The target is the flagellar basal body rod protein FlgC from Buchnera aphidicola.

Target sequence: MSLMNILKICESSLKVESEKIRIHTNNLSNSESIEFKNGKYYPYTAKMAILESCKNNENIYEGVKIKKIVNIKDPYKKVYNPSHPLSDSNGYLKLPNVNFLNETLKCLEAHRRYEANLEILKATKNIIMKTLSISD

Starting minibinder sequence: MEDLVKLFKKFLKIFRKYLENNGVPNVEEIMKKAEEKFDKGLEEAKANGDDTSILIDAMEDIMKELSKILNQ

Predicted starting complex, target first:
Amino acid sequence: MSLMNILKICESSLKVESEKIRIHTNNLSNSESIEFKNGKYYPYTAKMAILESCKNNENIYEGVKIKKIVNIKDPYKKVYNPSHPLSDSNGYLKLPNVNFLNETLKCLEAHRRYEANLEILKATKNIIMKTLSISD
Amino acid sequence: MEDLVKLFKKFLKIFRKYLENNGVPNVEEIMKKAEEKFDKGLEEAKANGDDTSILIDAMEDIMKELSKILNQ
Repeated sequence: MSLMNILKICESSLKVESEKIRIHTNNLSNSESIEFKNGKYYPYTAKMAILESCKNNENIYEGVKIKKIVNIKDPYKKVYNPSHPLSDSNGYLKLPNVNFLNETLKCLEAHRRYEANLEILKATKNIIMKTLSISD
Repeated sequence: MEDLVKLFKKFLKIFRKYLENNGVPNVEEIMKKAEEKFDKGLEEAKANGDDTSILIDAMEDIMKELSKILNQ
């Protein structure tokens, strides 16, 4: 495992974790959001990231990237709220199928991983700089 | 650090609304204790060089306690 390979892995992880923070923060912020589209009201559809590994031309692992961002399975839930203007005739309102506890936890986990990778990146860069100084 | 604070305040706002909508008693006391614990965690993180891991630990502890209320 070369120092340059460690840098690539850390940099890819920082990008992925930053995107996860954005995705799950948006899911949390929109947990009760309803959008108006094409003359109809639609609840926000929560998103998730699908990841894939990155490899170089020699098939050596170099980190991860986001393959795509997709809607979650079963994107809506029904909640009894007969006083809400958008509730159906039975008093049920469609809301985003978002568990705000889980989304917050996913944000905190991504923040923790981001900080851990940033520390490794900084340490690795310092080692490289010291190595270059010694060789000069 | 500011992003974590904004995130958690948003979570607490949503959690308060959830407790109110479900008729949970003592919402003001529950939220006050959570906010005090968060403020202490933030002060501790700042006193230790803006150590975000201290703040995240406090947030997770608060979420664990609040989760018990939901499982009652």

Every structure and binding effect described here is predicted by computation, not measured.

## Mutant 1: Tyr18

Phenylalanine in place of Tyr18, in the binder's first helix, is predicted to bind far worse than the starting design, our initial reference. The tyrosine rests against the target's Phe100, whereas the mutant cannot be placed reliably on FlgC. Only a hydroxyl is removed, so a polar group may matter here, though the contacts don't show why.

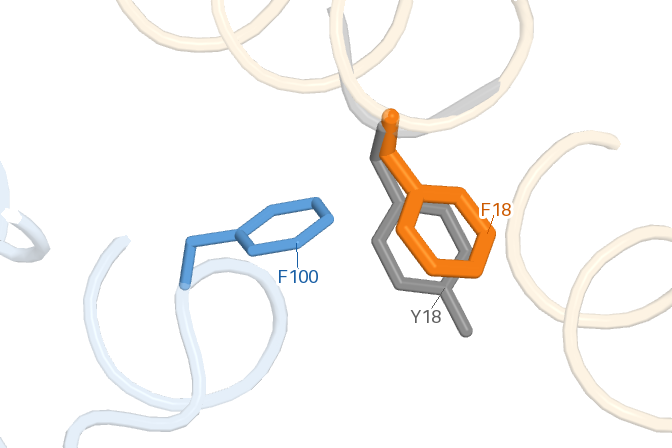
Phenylalanine (orange) in place of Tyr18 (gray), overlaid on the earlier pose, with target Phe100 (blue). Each close-up shows one of several predicted models, with close polar atoms joined by dashes; the text counts only contacts that most of the models share.

## Mutant 2: Leu7

Glutamate in place of Leu7, also in helix 1, is predicted to weaken binding. The leucine touches the target's Cys107, while the glutamate meets the target's Lys130 in a different binding pose. A charge probably sits poorly against the original nonpolar patch.

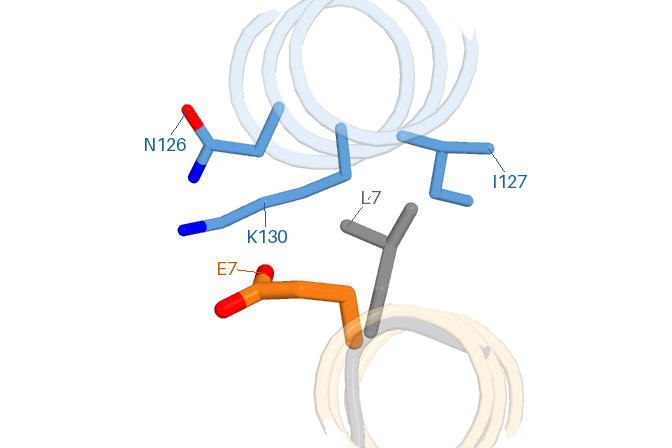
Glutamate in place of Leu7, with the old binder overlaid on the new pose, near target Asn126, Ile127 and Lys130.

## Mutant 3: Leu70

With isoleucine in place of Leu70, near the end of helix 3, the design is predicted to bind better and becomes the reference. Both side chains lie against the target's Leu101. Isoleucine branches closer to the backbone, so the gain may come from a better shape at the same size and hydrophobicity.

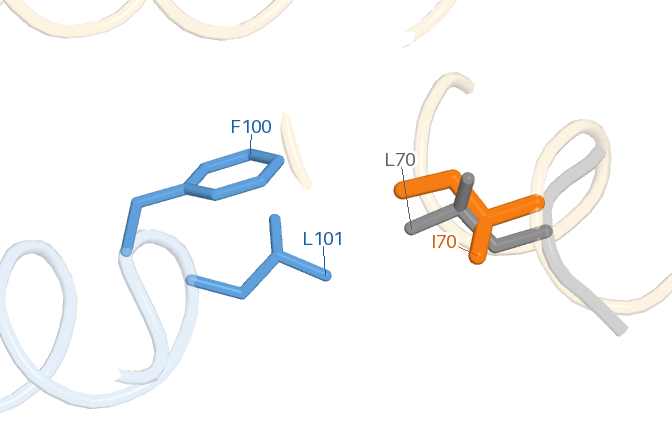
Isoleucine in place of Leu70, with target Phe100 and Leu101.

## Mutant 4: Lys10

Methionine in place of Lys10, in helix 1, is predicted to bind worse. The lysine lies along the target's Leu28 and Ser29 and hydrogen-bonds to the serine. Methionine's side chain cannot donate that bond, and the binder moves, bringing it against the target's Met1, Ile6 and Ile9. The added hydrophobic surface may favor this competing site.

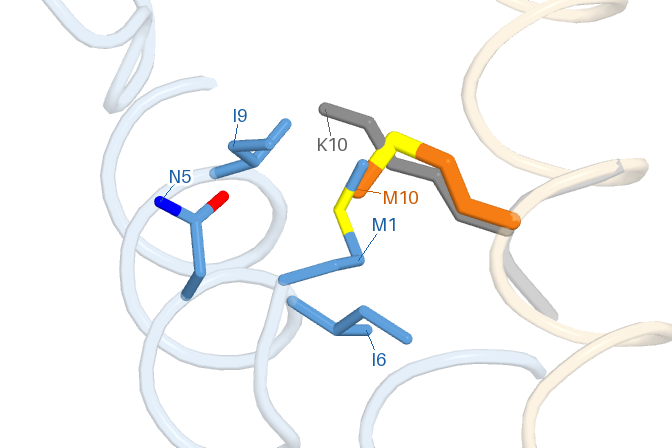
Methionine in place of Lys10, with the old binder overlaid on the new pose, near target Met1, Asn5, Ile6 and Ile9.

## Mutant 5: Leu4 and Phe15

Serine in place of Leu4 and isoleucine in place of Phe15 are together predicted to weaken binding sharply. In the reference, these helix 1 residues meet the target's His111 and Phe100, respectively. The mutant has no dependable pose. Lost nonpolar surface is a plausible cause, but neither edit can be singled out.

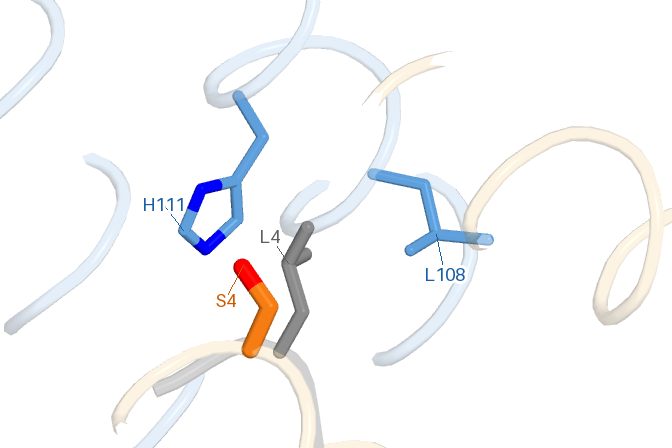
Serine in place of Leu4, overlaid on the earlier pose, with target Leu108 and His111.

## Mutant 6: Lys17

Tyrosine in place of Lys17 is predicted to bind much worse. The lysine reaches from helix 1 to form a salt bridge with Glu32 in a target loop. Neutral tyrosine cannot replace that charge pairing, which may be why the binder's placement becomes uncertain.

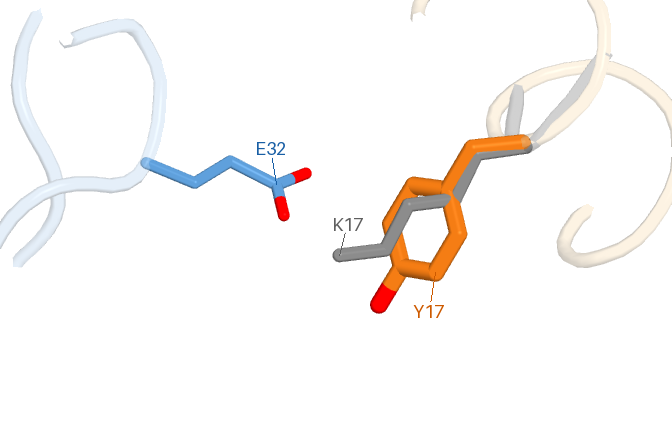
Tyrosine in place of Lys17, overlaid on the earlier pose, with target Glu32.

## Mutant 7: Phe15 and Met63

With alanine in place of both Phe15 and Met63, the design is predicted to bind far worse. Phe15 contacts the target's Phe100, while Met63 extends from helix 3 to the target's Leu101, Thr104 and Leu105. No convincing complex remains. Trimming both helices at once may leave too much empty space, though each edit's share is unknown.

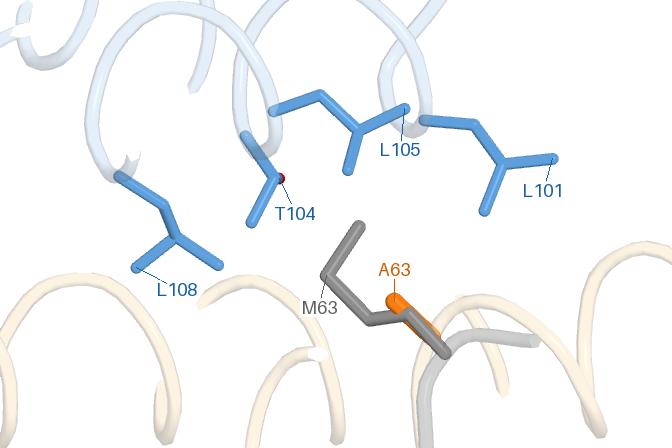
Alanine in place of Met63, overlaid on the earlier pose, with target Leu101, Thr104, Leu105 and Leu108.

## Mutant 8: Met63

Tyrosine in place of Met63 is predicted to weaken binding severely. Methionine nestles among the target's Leu101, Thr104 and Leu105, but the tyrosine mutant finds no clear position. A rigid ring with a polar tip is probably too bulky for that space.

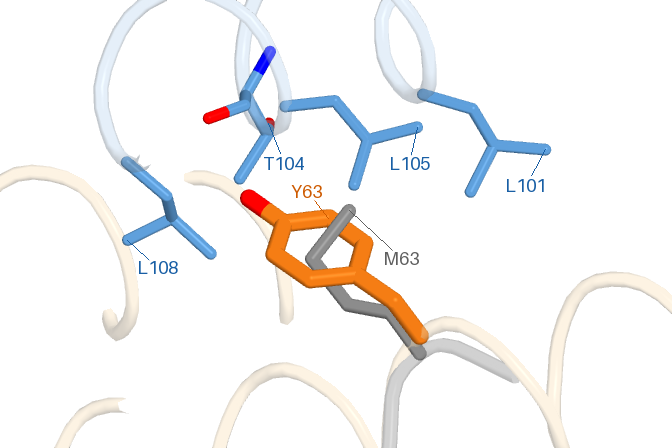
Tyrosine in place of Met63, overlaid on the earlier pose, with target Leu101, Thr104, Leu105 and Leu108.

## Mutant 9: Lys10 and Met63

Combining valine in place of Lys10 with leucine in place of Met63 gives a design predicted to bind much worse. Its pose is too uncertain to read contacts from. Valine cannot keep lysine's hydrogen bond to the target's Ser29 and is less favorable in a helix, while leucine changes the shape offered to the target around Thr104. Either or both could be responsible.

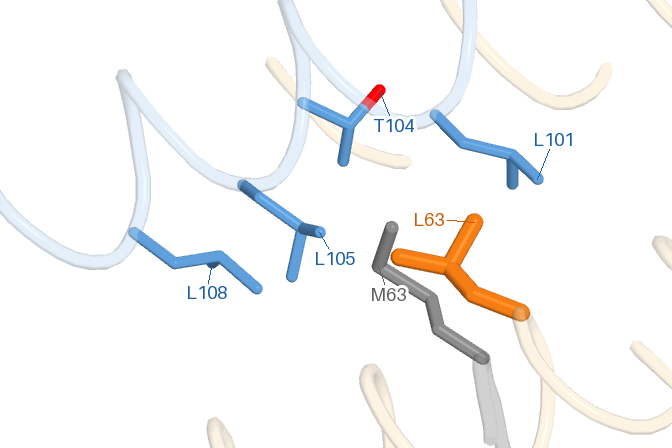
Leucine in place of Met63, with target Leu101, Thr104, Leu105 and Leu108.

## Mutant 10: Thr52

Tyrosine in place of Thr52, early in helix 3, is predicted to weaken binding greatly. The threonine only grazes the target's Glu115, yet the mutant loses any reliable placement. So faint a contact doesn't explain the drop, although a large ring might crowd this edge of the interface.

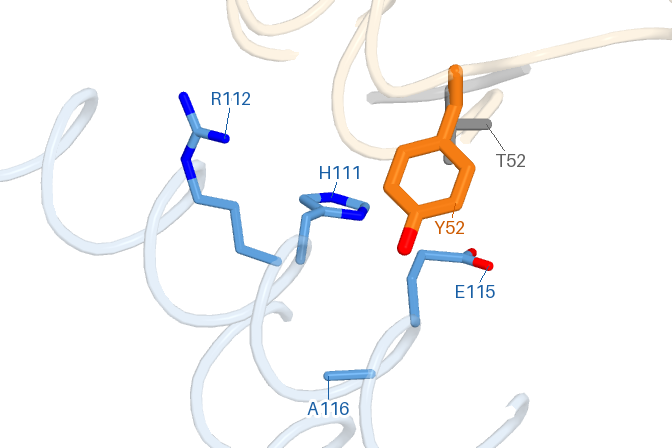
Tyrosine in place of Thr52, overlaid on the earlier pose, with target His111, Arg112, Glu115 and Ala116.

## Mutant 11: Met59 and Ile70

Glutamate in place of Met59 plus arginine in place of Ile70 is predicted to bind far worse. These helix 3 positions cover the target's Leu108 and Leu101 in the reference, and the mutant yields no trustworthy complex. Burying charges against leucines means shedding water with no polar partner in return, a likely problem for this pair.

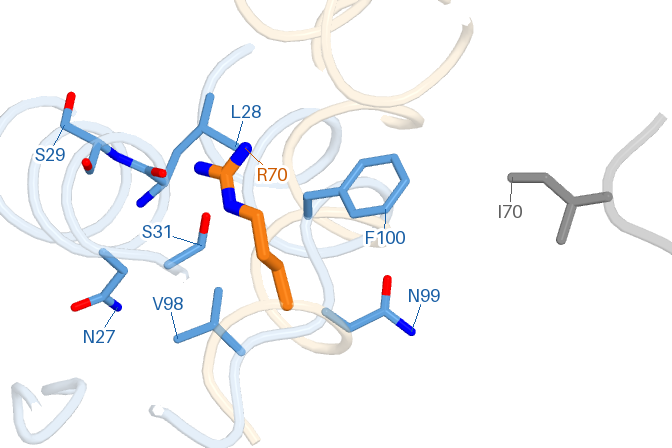
Arginine in place of Ile70, overlaid on the earlier pose, with target residues including Leu28, Ser29 and Phe100.

## Mutant 12: Thr52 and Asp57

Histidine in place of Thr52 and isoleucine in place of Asp57, both in helix 3, are predicted to weaken binding sharply. In the reference, Thr52 brushes the target's Glu115 and Asp57 forms a salt bridge with the target's Arg112. The mutant's docking is unresolved. Losing the charge pair is a reasonable suspect, but the larger residue at 52 may also contribute.

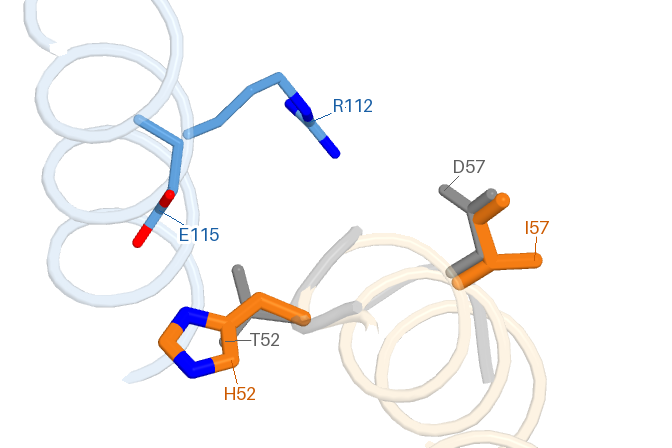
Histidine in place of Thr52 and isoleucine in place of Asp57, with target Arg112 and Glu115.

## Mutant 13: Leu4

With tyrosine in place of Leu4, the design is predicted to bind much worse. Leucine leans on the target's His111 from the start of helix 1. Tyrosine could in principle stack with a histidine, but no well-defined pose emerges, suggesting that a medium aliphatic side chain fits better.

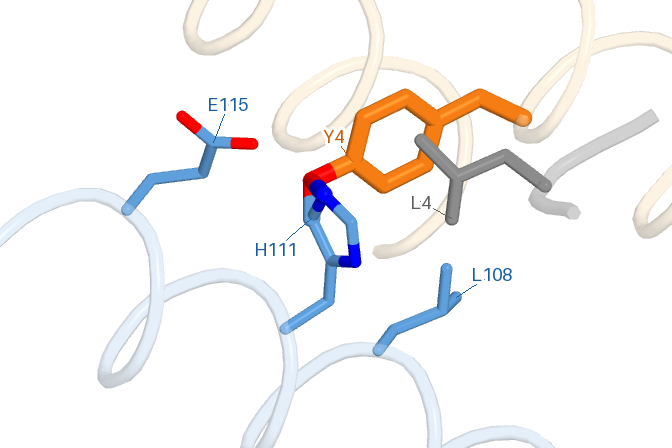
Tyrosine in place of Leu4, with target Leu108, His111 and Glu115.

## Mutant 14: Phe11

Leucine in place of Phe11, midway along helix 1, is predicted to weaken binding drastically. The ring spans the target's Phe100, Leu101 and Thr104, and without it the binder has no settled position. Leucine is still hydrophobic, so the ring's reach and flat surface probably matter.

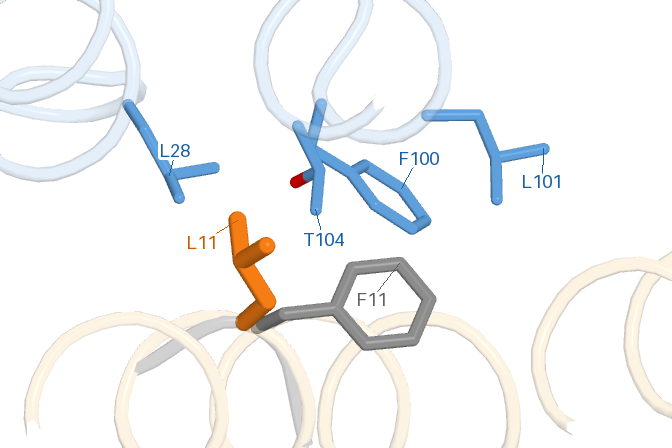
Leucine in place of Phe11, overlaid on the earlier pose, with target Leu28, Phe100, Leu101 and Thr104.

## Mutant 15: Glu28

Aspartate in place of the binder's Glu28 is predicted to strengthen binding, and it joins Ile70 in the reference. This helix 2 position makes no lasting target contact before or after, so the contacts don't explain the gain. Shortening the acidic side chain might act through the binder's own fold.

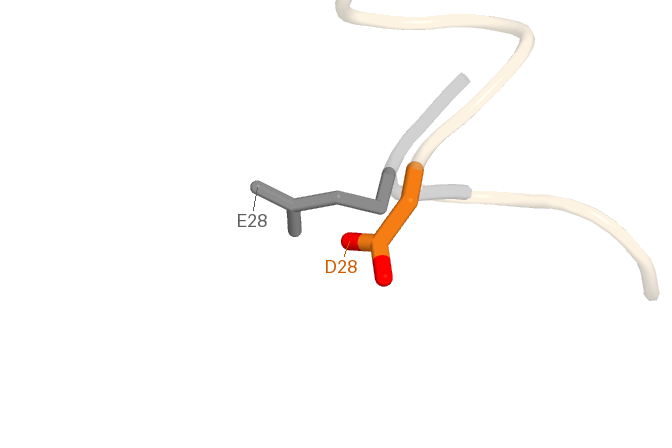
Aspartate in place of Glu28, with no target residue near enough to draw.

## Mutant 16: Phe15 and Tyr18

With alanine in place of Phe15 and glutamine in place of Tyr18, the design is predicted to bind better, and both edits enter the reference. Both old rings press on the target's Phe100. Ala15 keeps that contact, while Gln18 only skims the target's Ser31 and Phe100.

Contacts shift elsewhere along helix 1. The binder's Phe11 gains the target's Leu28 and Cys107, and the binder's Leu7 loses its packing against that cysteine. The binder's Lys10 trades the target's Leu28 and the Ser29 hydrogen bond for contact with the target's Thr25.

Smaller side chains may let the helix settle differently, with glutamine retaining the polar tip that mutant 1 lacks. The credit belongs to the pair. Ala15 also appears in mutant 7, so its value may depend on the surrounding residues.

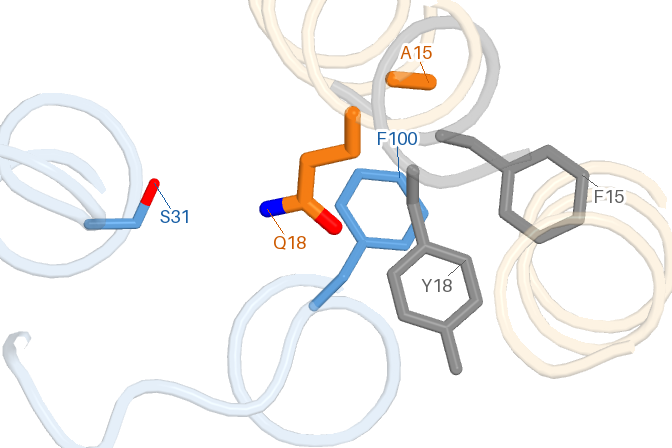
Glutamine in place of Tyr18 and alanine in place of Phe15, with target Ser31 and Phe100.

## Mutant 17: Ile14 and Met59

Leucine in place of Ile14 together with alanine in place of Met59 is predicted to bind far worse. Position 14 still meets the target's Leu28 and Phe100, and position 59 still meets its Leu108. However, the binder's Phe11 moves from the target's Leu28 and Cys107 to Phe100 and Leu101. The binder's Lys10 leaves the target's Thr25, and the binder's Leu7 regains Cys107. The edited residues may fit the same partners less snugly, but their effects cannot be separated.

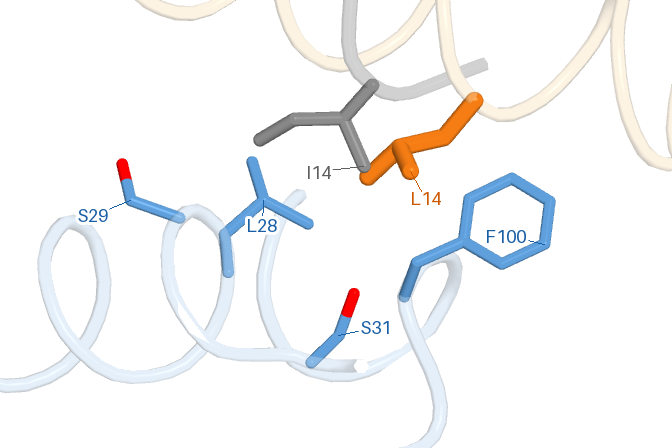
Leucine in place of Ile14, with target Leu28, Ser29, Ser31 and Phe100.

## Mutant 18: Met63

Valine in place of Met63 is predicted to leave binding about the same, so the reference keeps methionine. Met63 now contacts the target's Phe100 and Thr104, whereas valine contacts Leu101, Thr104 and Leu105. The binder's Phe11 exchanges the target's Leu28, Cys107 and Leu108 for Phe100, while the binder's Leu7 and Lys10 recover the Cys107 contact and Ser29 hydrogen bond, respectively. A compact hydrophobic residue seems acceptable in this background, with gains and losses roughly cancelling.

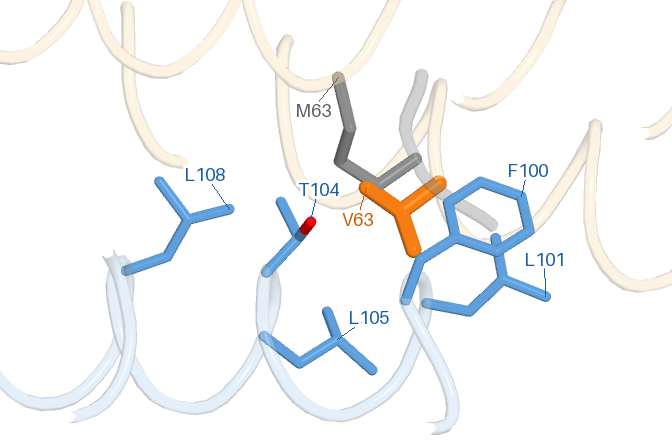
Valine in place of Met63, with target Phe100, Leu101, Thr104, Leu105 and Leu108.

## Mutant 19: Leu7

Methionine in place of Leu7 is predicted to weaken binding greatly. In the reference, the leucine has only glancing contact with the target's Thr25, Cys107 and Leu108. Methionine sits more firmly on Cys107, but the binder's Lys10 and Ile56 lose the target's Thr25 and His111, respectively. The longer side chain may gain its local contact by nudging other parts of the interface apart.

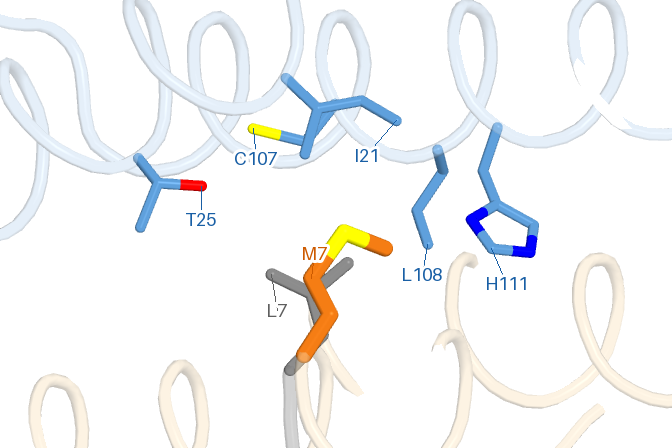
Methionine in place of Leu7, with target Ile21, Thr25, Cys107, Leu108 and His111.

## The resulting design and what FlgC favors

The best design is mutant 16, which is predicted to bind far better than the start and has a confidently modelled interface. It carries alanine in place of Phe15, glutamine in place of Tyr18, aspartate in place of Glu28 and isoleucine in place of Leu70.

Final sequence: MEDLVKLFKKFLKIARKQLENNGVPNVDEIMKKAEEKFDKGLEEAKANGDDTSILIDAMEDIMKELSKIINQ

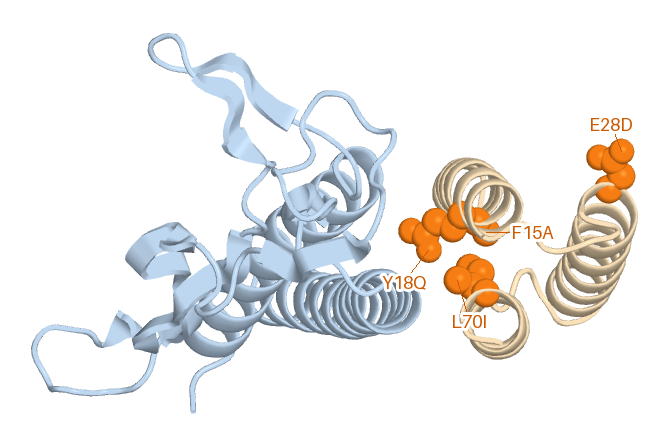
The final complex, with the target pale blue, the binder pale orange and the side chains that differ from the start as orange spheres.

The predictions favor a closely fitted hydrophobic face built from binder helices 1 and 3. On helix 1, aromatic Phe11 covers the target's Leu28, Thr104, Cys107 and Leu108. Aliphatic Leu4 meets the target's His111, and Ile14 its Leu28 and Phe100. A small residue at 15 paired with a polar one at 18 is favored beside that phenylalanine. On helix 3, nonpolar Ile56 lies against the target's His111 and Arg112, Met59 against its Leu108, and Ile70 against its Phe100. Either methionine or valine serves at 63.

Around this face, the predictions favor complementary polar groups: binder Lys17 and Asn21 toward the target's Glu32, and binder Asp57 and Glu60 toward its Arg112. They also favor keeping the binder's Leu7 and Lys10, with aspartate at its position 28, away from the interface.

They argue against tyrosine at binder positions 4, 17, 52 or 63, against shrinking Phe11, and against simply removing the polar tip at 18. Charges on the hydrophobic face are disfavored too, and even a hydrophobic replacement is best avoided when its new contact displaces others.